# Mutating a nanobody against an antibiotic biosynthesis monooxygenase

The target, an antibiotic biosynthesis monooxygenase from Proteiniphilum sp. X52: MAEIEVHSEQLEAYLAAAKEIQQKSLAEEPGVLCLFATQMKEDNNSFRILEIYASQEAYQHHIQTAHFQKYKQGTLHMVKSLKLQDLTPLDRETMKSIFKRMK

The starting binder, a 123-residue nanobody: QVQLQESGGGLVQAGDSLRLSCAASGRISSDDMMGWFRQAPGKEREFVAASGKKDYYPDSVKGRFTISRNNAKNTVYLQMNSLKPEDTAVYYCVAEGVLHEGSKGPRIYEYYWGQGTQVTVSS

The two are predicted to dock like this:
């Protein structure tokens, strides 16, 4: 899980960059299973991103890609803070069905 | 907690070379990213170079600029060759510090910026 806060003057630029990396990562990396980005309702400059990778190796590959590095370096001045937490999924069997029900 | 000081800026002619230095005080791990950004008058601050596990450059400086690092001195360098008037900007050093809350705790990233050094390239 990533928790990100951006500078308010950079919000629009950050949203564009975040959309680009999300689209490229899901299109080009089969080891990136989920990038579910959300914005906090009480603070438009704060985000929570649930990231799911097929393995630790898929994660290490992801952070070394050209599109990740373009995102990371291109947005570094926009980011006020970043916090990363490792999480354990509770119900892997149900996860496969979650997005099939979105309409 | 981390202070960054740039040096080596100045006025040069197109085609000249300059080497910028950035010394860090405080705790920065040798694995933490250090890098350079620049800001020209009336423009947004833009990425120039980063040194981490690998070095990264945008196309505008690739092949002309080289980042290097002396971890013993906690210092990062930017070698700028074949300078152009378009390279005129204030150059800022940046560092990404990582704070760990135990072995299983979150990784908290903090960003430190220098005061900047002016590079002016005349034609």
């Amino acid at each position: 899980m990533a928790e990100i806060e951006v500078h308010s003057e950079q919000l629009e630029a950050y949203l564009a960059a975040a959309k680009e990396i999300q689209q490229k990562s899901l299109a080009e990396e089969p080891g990136v299973l989920c990038l579910f980005a959300t914005q906090m309702k009480e603070d438009n400059n704060s985000f929570r991103i649930l990231e799911i990778y097929a393995s630790q190796e898929a994660y290490q590959h992801h952070i070394q890609t050209a599109h990740f590095q373009k995102y990371k370096q291109g947005t570094l001045h926009m980011v006020k803070s970043l916090k990363l937490q490792d999480l354990t999924p509770l119900d892997r069997e149900t996860m496969k069905s979650i997005f099939k029900r979105m309409k | 907690q981390v202070q960054l000081q740039e040096s080596g800026g100045g006025l040069v002619q197109a085609g000249d070379s300059l080497r910028l230095s950035c010394a860090a005080s405080g705790r920065i791990s040798s694995d933490d990213m250090m890098g350079w950004f620049r800001q020209a008058p009336g423009k947004e601050r833009e990425f120039v170079a980063a040194s981490g596990k690998k070095d990264y450059y945008p196309d505008s400086v690739k092949g002309r600029f080289t980042i290097s690092r002396n971890n013993a001195k906690n210092t990062v360098y930017l070698q700028m060759n074949s300078l152009k008037p378009e390279d005129t900007a204030v150059y800022y050093c940046v560092a990404e510090g990582v704070l760990h809350e135990g072995s299983k705790g979150p990784r908290i990233y903090e960003y430190y910026w220098g005061q900047g050094t002016q590079v002016t390239v005349s034609s």

The site has a helical part, including target Q69, K72, Q73, L76 and H77, and a strand running from target K80 to Q85. The binder covers the helical part with M33 in CDR1, Y56 in CDR2, V94, E96 and Y111 in CDR3, and the framework aromatics F37, F47 and W113. Its CDR3 residues R107 and Y109 pair with the strand through backbone hydrogen bonds.

All structures and outcomes here are predictions from a structural model, plausible but not verified by measurement. Numbering is sequential along each chain rather than by an antibody scheme, and residues are the binder's unless marked as the target's. Each step mutates the parent sequence, meaning the best design so far.

## Step 1: Y56→W, R107→D, I108→V

Problem: Do these mutations make the nanobody a weaker binder?

Solution: Yes, it is predicted to be far weaker, with no reliable bound arrangement. In the parent sequence, Y56 rests on target Q69, R107 forms a salt bridge with target D86, and I108 grazes the strand. Aspartate at 107 would set like charges together, a plausible cause that is not isolated here. The mutations are dropped.

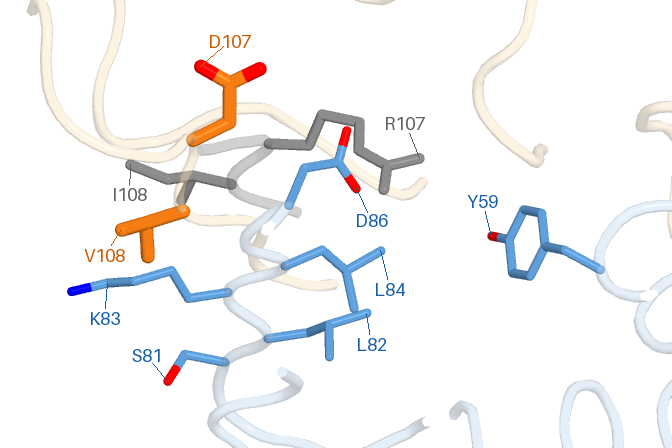
R107→D and I108→V near target Y59, K83, L84 and D86, with old side chains gray, new ones orange and target residues blue. In every panel, a dashed line is a polar contact in that particular model; the description keeps to bonds found in a majority of the models.

## Step 2: A50→V, K53→E

Problem: Suppose this pair were present. Would the binder become a poorer one?

Solution: Yes, a poorer one in the model. V50 presses against target Q73, which alanine only brushes, while E53 loses lysine's faint touch on target Q60. These contacts do not explain the decline, though crowding or the charge reversal might. Neither mutation is kept.

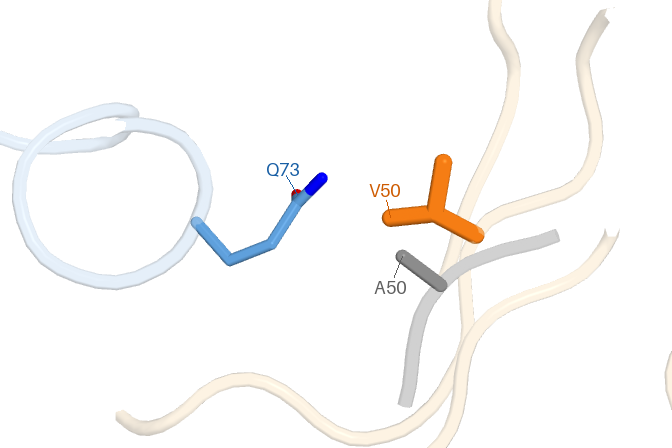
A50→V beside target Q73.

## Step 3: Y56→N, Y109→F, Y111→L

Problem: Does replacing these tyrosines compromise binding relative to the parent sequence?

Solution: Yes, predicted binding suffers severely, and the new contacts are uncertain. Beforehand, Y56 meets target Q69, Y109 lies on target L82 and L84, and Y111 covers target L76 and V79 while hydrogen-bonding to target K72. Losing the rings at 56 and 111 may matter more than losing the hydroxyl at 109. The parent sequence stands.

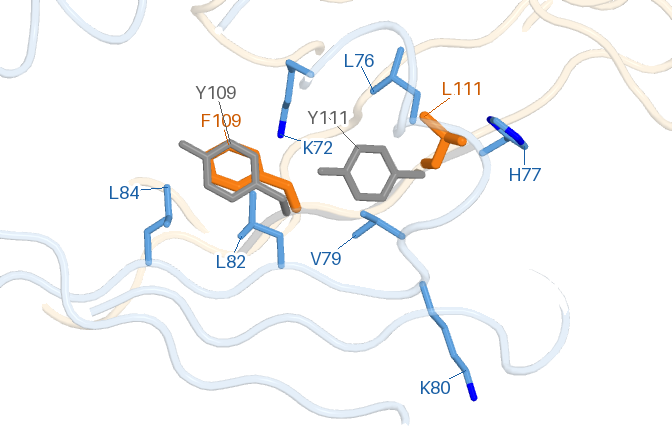
Y109→F and Y111→L with target K72, L76, V79, L82 and L84.

## Step 4: G52→N, P106→L

Problem: Might these mutations make for a weaker binder?

Solution: Not weaker; it is predicted to be stronger, in fact. Position 52 makes no lasting contact either way. P106 touches target K83 and Q85, whereas L106 keeps only the latter, but neighbouring G105 gains a backbone hydrogen bond with target D86. Removing proline's rigid ring may let CDR3 extend its pairing along the strand. Both mutations are carried forward.

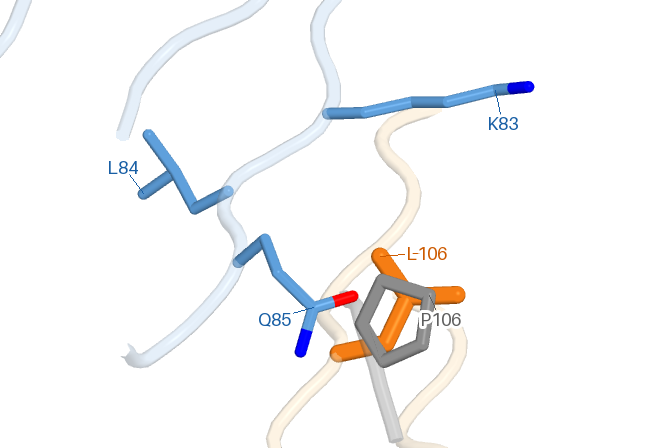
P106→L alongside target K83, L84 and Q85.

## Step 5: M33→Y, E96→D, R107→I

Problem: Suppose these mutations were made. Would binding be poorer?

Solution: Yes, much poorer by prediction, with no dependable placement on the target. In the parent sequence, M33 contacts target L76, E96 pairs with target K72, and R107 reaches target Y59 and D86. Tyrosine adds bulk, aspartate shortens the acid's reach, and isoleucine cannot make arginine's polar bonds. Any of these could contribute, and all are discarded.

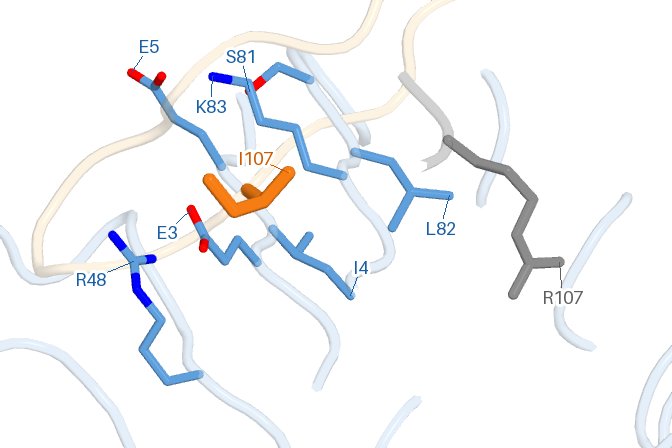
R107→I, laid onto the earlier design's pose, with target E3, I4, E5, R48 and S81 to K83.

## Step 6: Y56→N, E96→V, G105→Y

Problem: Does this combination compromise binding?

Solution: Yes, modelled binding falls sharply, and no convincing complex emerges. N56 lacks the ring that meets target Q69, and V96 cannot form the salt bridge with target K72. The backbone of G105 bonds to target Q85 and D86, possibly in a shape that tyrosine adopts less easily. The parent sequence is unchanged.

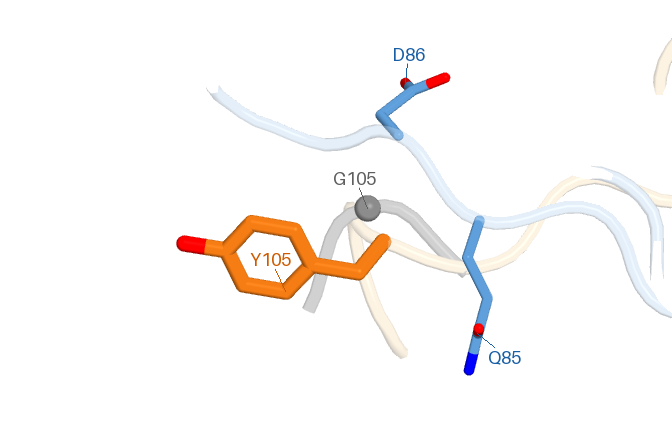
G105→Y next to target Q85 and D86.

## Step 7: Y56→F, L106→T, Y109→Q

Problem: Is the nanobody a weaker binder with these mutations?

Solution: Yes, it is expected to be far weaker, and its position on the target is unresolved. F56 retains a ring for target Q69, but T106 replaces the leucine lying against target Q85, and Q109 puts a polar amide where a ring covers target L82 and L84. Lost hydrophobic cover is a reasonable suspect. Nothing is carried forward.

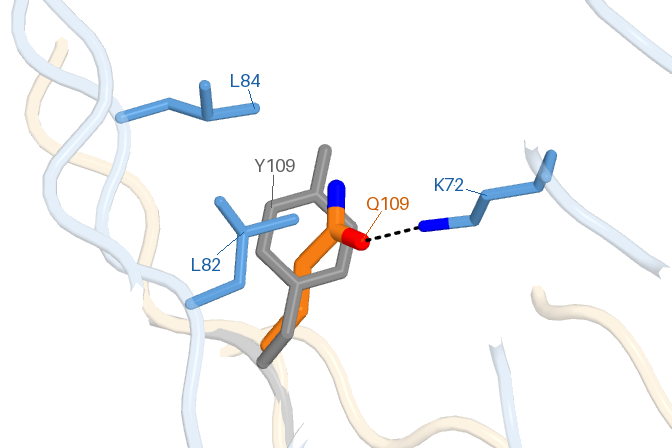
Y109→Q with target K72, L82 and L84.

## Step 8: R107→K, I108→V, Y111→N

Problem: Suppose CDR3 carried these mutations. Would the binder be poorer?

Solution: Yes, far poorer in the model. K107 keeps the backbone bond with target L84 but loses arginine's packing there, its hydrogen bond to target Y59 and its salt bridge with target D86. Positive charge alone thus seems insufficient. V108 touches target K83 as isoleucine does. N111 still contacts target L76 and bonds to its backbone, but gives up tyrosine's reach across target V79, K80 and S81. The set is rejected.

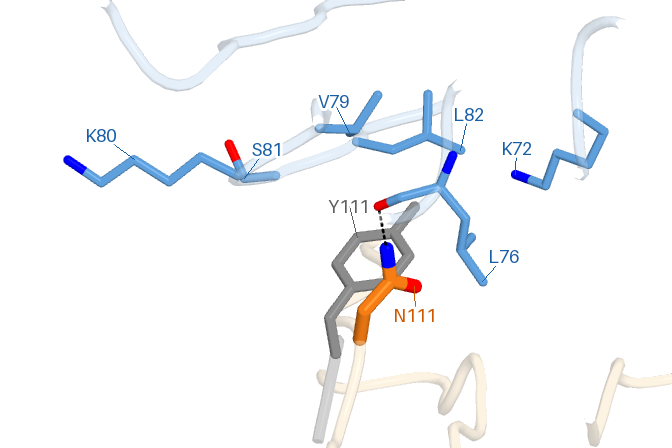
Y111→N among target K72, L76 and V79 to L82.

## Step 9: G105→H, L106→N, Y111→W

Problem: Do these mutations compromise binding relative to the parent sequence?

Solution: Yes, the predicted loss is large, leaving no trustworthy contacts to inspect. H105 and N106 alter the segment that follows target Q85 and D86. Tryptophan keeps position 111 aromatic but may be too big for tyrosine's place by target L76 and V79. The effects cannot be separated, and none of the mutations is kept.

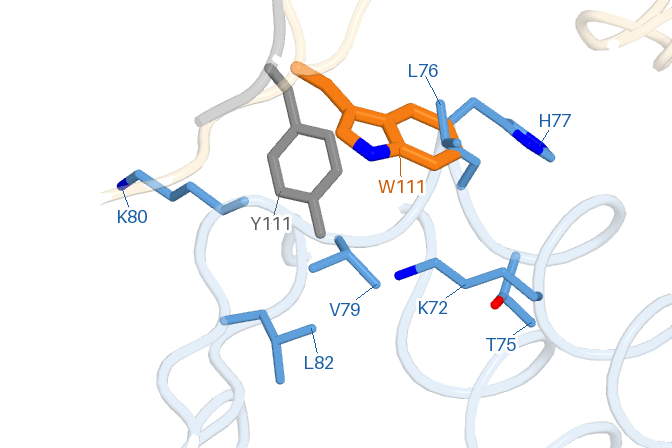
Y111→W, laid onto the earlier design's pose, near target K72, L76, V79 and L82.

## Step 10: R107→K, Y111→K

Problem: Might these lysines make the binder weaker?

Solution: Yes, much weaker as computed, with no well-defined binding mode. K107 lacks the branched guanidinium group that lets arginine engage both target Y59 and D86. K111 trades a ring for a charge beside hydrophobic target L76 and V79, where target K72 may also repel it. The parent sequence stays.

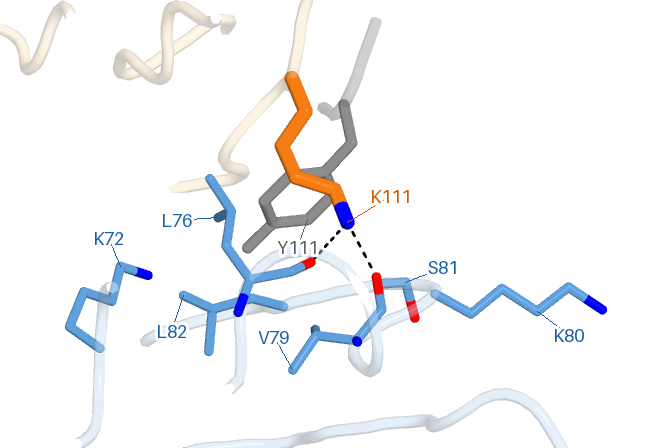
Y111→K with target K72, L76, V79, K80 and S81.

## Step 11: L106→I, I108→L, Y109→T

Problem: Suppose these mutations were present. Would the nanobody bind more poorly?

Solution: Yes, far more poorly according to the model, which cannot place it reliably. The swaps at 106 and 108 reshape side chains touching target Q85 and K83 but keep them hydrophobic. T109 is the larger chemical change, and is probably too short to span target L82 and L84 as tyrosine does. The mutations are set aside.

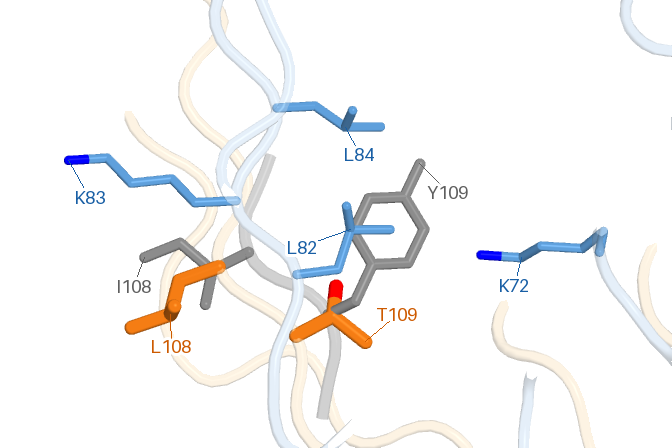
Y109→T and I108→L beside target K72, L82, K83 and L84.

## Step 12: K54→P, Y56→F, Y109→F

Problem: Does this set compromise binding?

Solution: No, it is a predicted improvement. F56 contacts target K70 and Q73 as well as the target Q69 that tyrosine meets. F109 preserves the backbone bond with target L82 and the cover over target L82 and L84. Position 54 has no stable contact before or after, though proline may stiffen CDR2.

Broader contact with the helix could explain the gain, which comes even though R107 loses its salt bridge with target D86. All three mutations join the parent sequence. F109 and F56 also appear in steps 3 and 7, so a losing combination need not condemn each member.

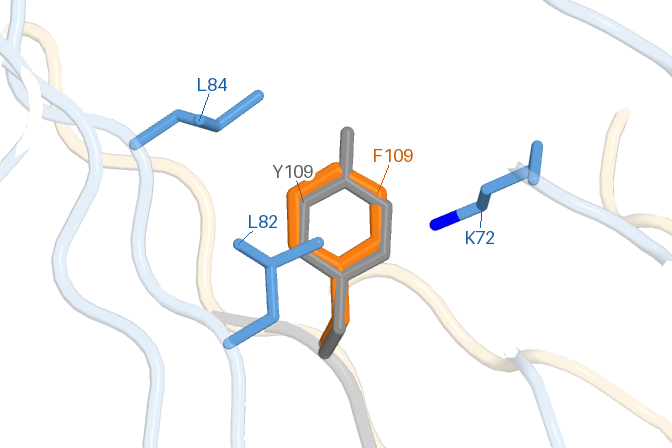
Y109→F near target K72, L82 and L84.

## Step 13: I28→T, E101→N, G102→S

Problem: Do these mutations leave the binder weaker?

Solution: Yes, it is predicted to be weaker. None of these positions holds a steady contact with the target, before or after. Yet K104 and G105 lose their backbone hydrogen bonds to target Q85, and L106 replaces I108 against target K83. The mutations may act indirectly by reshaping CDR3, and they are not retained.

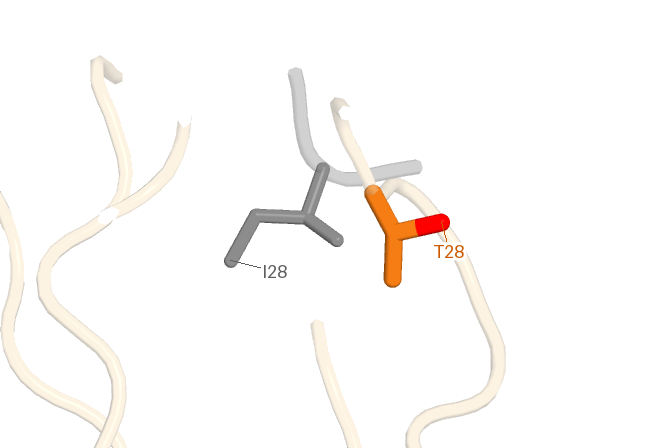
I28→T, with no target residue near enough to be drawn.

## Step 14: K53→L, R107→W, Y111→L

Problem: Suppose these hydrophobic residues were introduced. Would the binder become poorer?

Solution: Yes, far poorer by prediction, with its bound orientation in doubt. K53 only skims target Q64, so the other positions seem likelier causes. Tryptophan is unlikely to reproduce R107's bond to target Y59, and leucine cannot make Y111's bond to target K72. The parent sequence is kept.

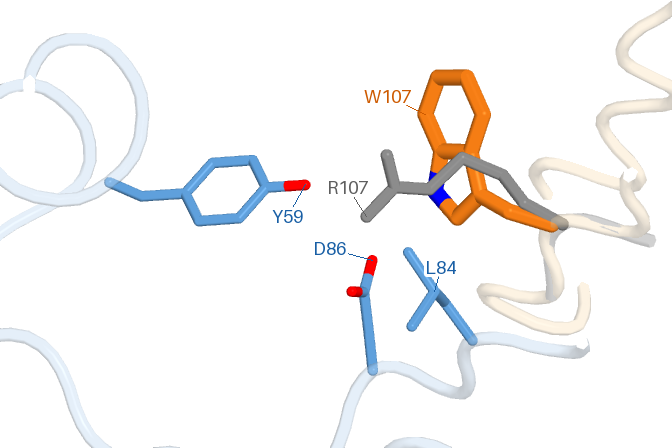
R107→W with target Y59, L84 and D86.

## Step 15: F56→V, L106→F

Problem: Does this pair compromise binding relative to the parent sequence?

Solution: Yes, computed binding drops steeply, and no credible complex remains. Valine is probably too small to cover target Q69, K70 and Q73 as F56 does, while a rigid ring at 106 may fit less easily than leucine against target Q85. Either could be responsible, and both are dropped.

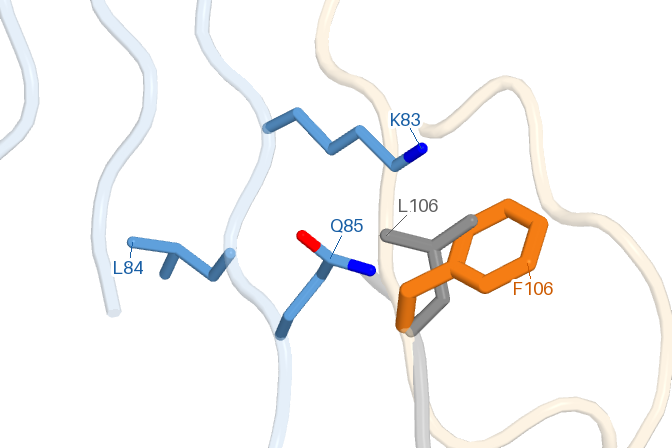
L106→F alongside target K83, L84 and Q85.

## Step 16: K53→S, F56→Y, Y111→M

Problem: Might this combination give a weaker binder?

Solution: Yes, a far weaker one is predicted. S53 exchanges lysine's glancing touch on target Q64 for packing and a hydrogen bond with target Q69, and Y56 keeps phenylalanine's contacts. M111, however, retains only target L76, losing target V79 and the bond to target K72. K104 also loses its bond to target Q85, and W113 its contact with target L76. The losses point toward position 111 without proving it responsible. The parent sequence stands.

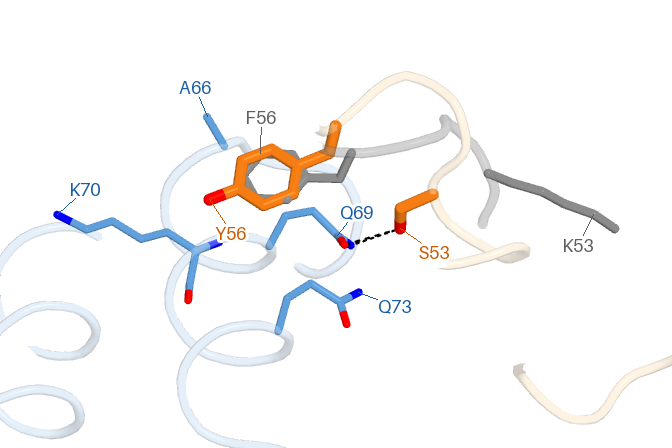
F56→Y and K53→S by target A66, Q69, K70 and Q73.

## Step 17: M33→N, G97→T, H100→Y

Problem: Suppose the binder carried these mutations. Would it be a poorer one?

Solution: No, a better one in the model. M33 only grazes target Q73 and L76 in the parent sequence, whereas N33 hydrogen-bonds to target Q73, a natural partner for its amide. Positions 97 and 100 make no persistent contact in either form. Elsewhere, R107 regains its salt bridge with target D86, and E96 settles against target L76 as W113 leaves it. The new bond and an adjusted CDR3 may both help. All three mutations are carried forward.

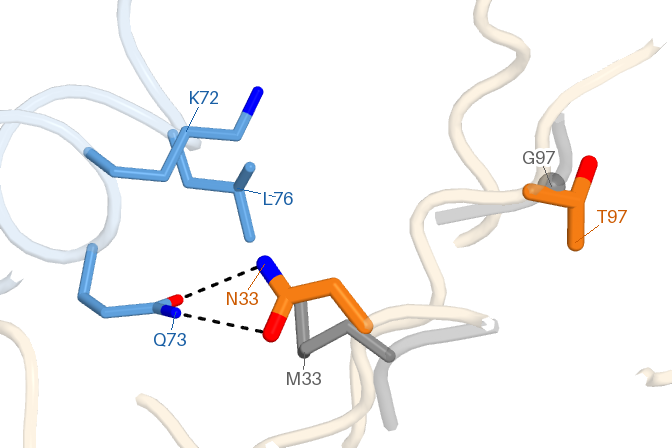
M33→N and G97→T near target K72, Q73 and L76.

## Step 18: P58→A, S103→R, F109→Y

Problem: Do these mutations compromise binding?

Solution: No, predicted binding roughly matches that of the parent sequence. Positions 58 and 103 have no lasting target contact, and Y109 engages target L82 and L84 just as F109 does, suggesting that the hydroxyl matters little. R107 loses its bond to target Y59 without an evident net cost. With no clear gain, the parent sequence is retained.

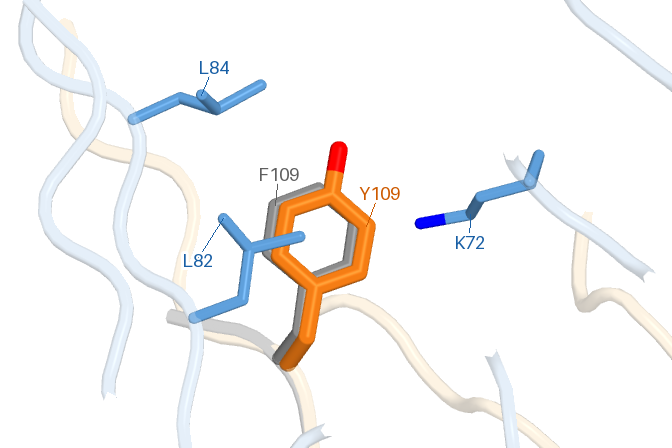
F109→Y with target K72, L82 and L84.

## The resulting design

The best design is that of step 17: QVQLQESGGGLVQAGDSLRLSCAASGRISSDDNMGWFRQAPGKEREFVAASNKPDFYPDSVKGRFTISRNNAKNTVYLQMNSLKPEDTAVYYCVAETVLYEGSKGLRIFEYYWGQGTQVTVSS

It carries M33→N, G52→N, K54→P, Y56→F, G97→T, H100→Y, P106→L and Y109→F. It is predicted to bind far better than the starting nanobody, with a confidently modelled interface.

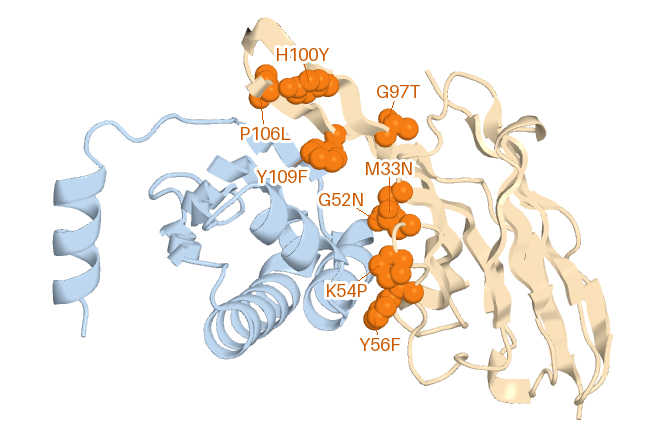
The whole final complex, with the target pale blue, the binder pale orange and side chains that differ from the start as orange spheres.

## What this target wants from a binder

Every step changes several residues, so preferences at single positions are inferences. Along the target strand, the predictions favor a CDR3 whose backbone pairs with target L82, L84 and D86 through positions 109, 107 and 105. The best designs have phenylalanine or tyrosine at 109 to cover the target leucines, arginine at 107 to reach target Y59 and D86, leucine at 106 and glycine at 105.

On the helical part, they favor an aromatic ring at 56, phenylalanine in the best design, against target Q69, K70 and Q73. Asparagine at 33 suits target Q73, glutamate at 96 pairs with target K72, and tyrosine at 111 covers target L76 and V79. F37, F47, V94 and W113 complete the packing, though no step tests them.

The predictions argue against replacing R107, Y111, E96 or G105, or removing the ring at 56 or 109, since every variant that does so fares far worse. They also counsel care with loop residues that never touch the target, because these may shape the backbone that does.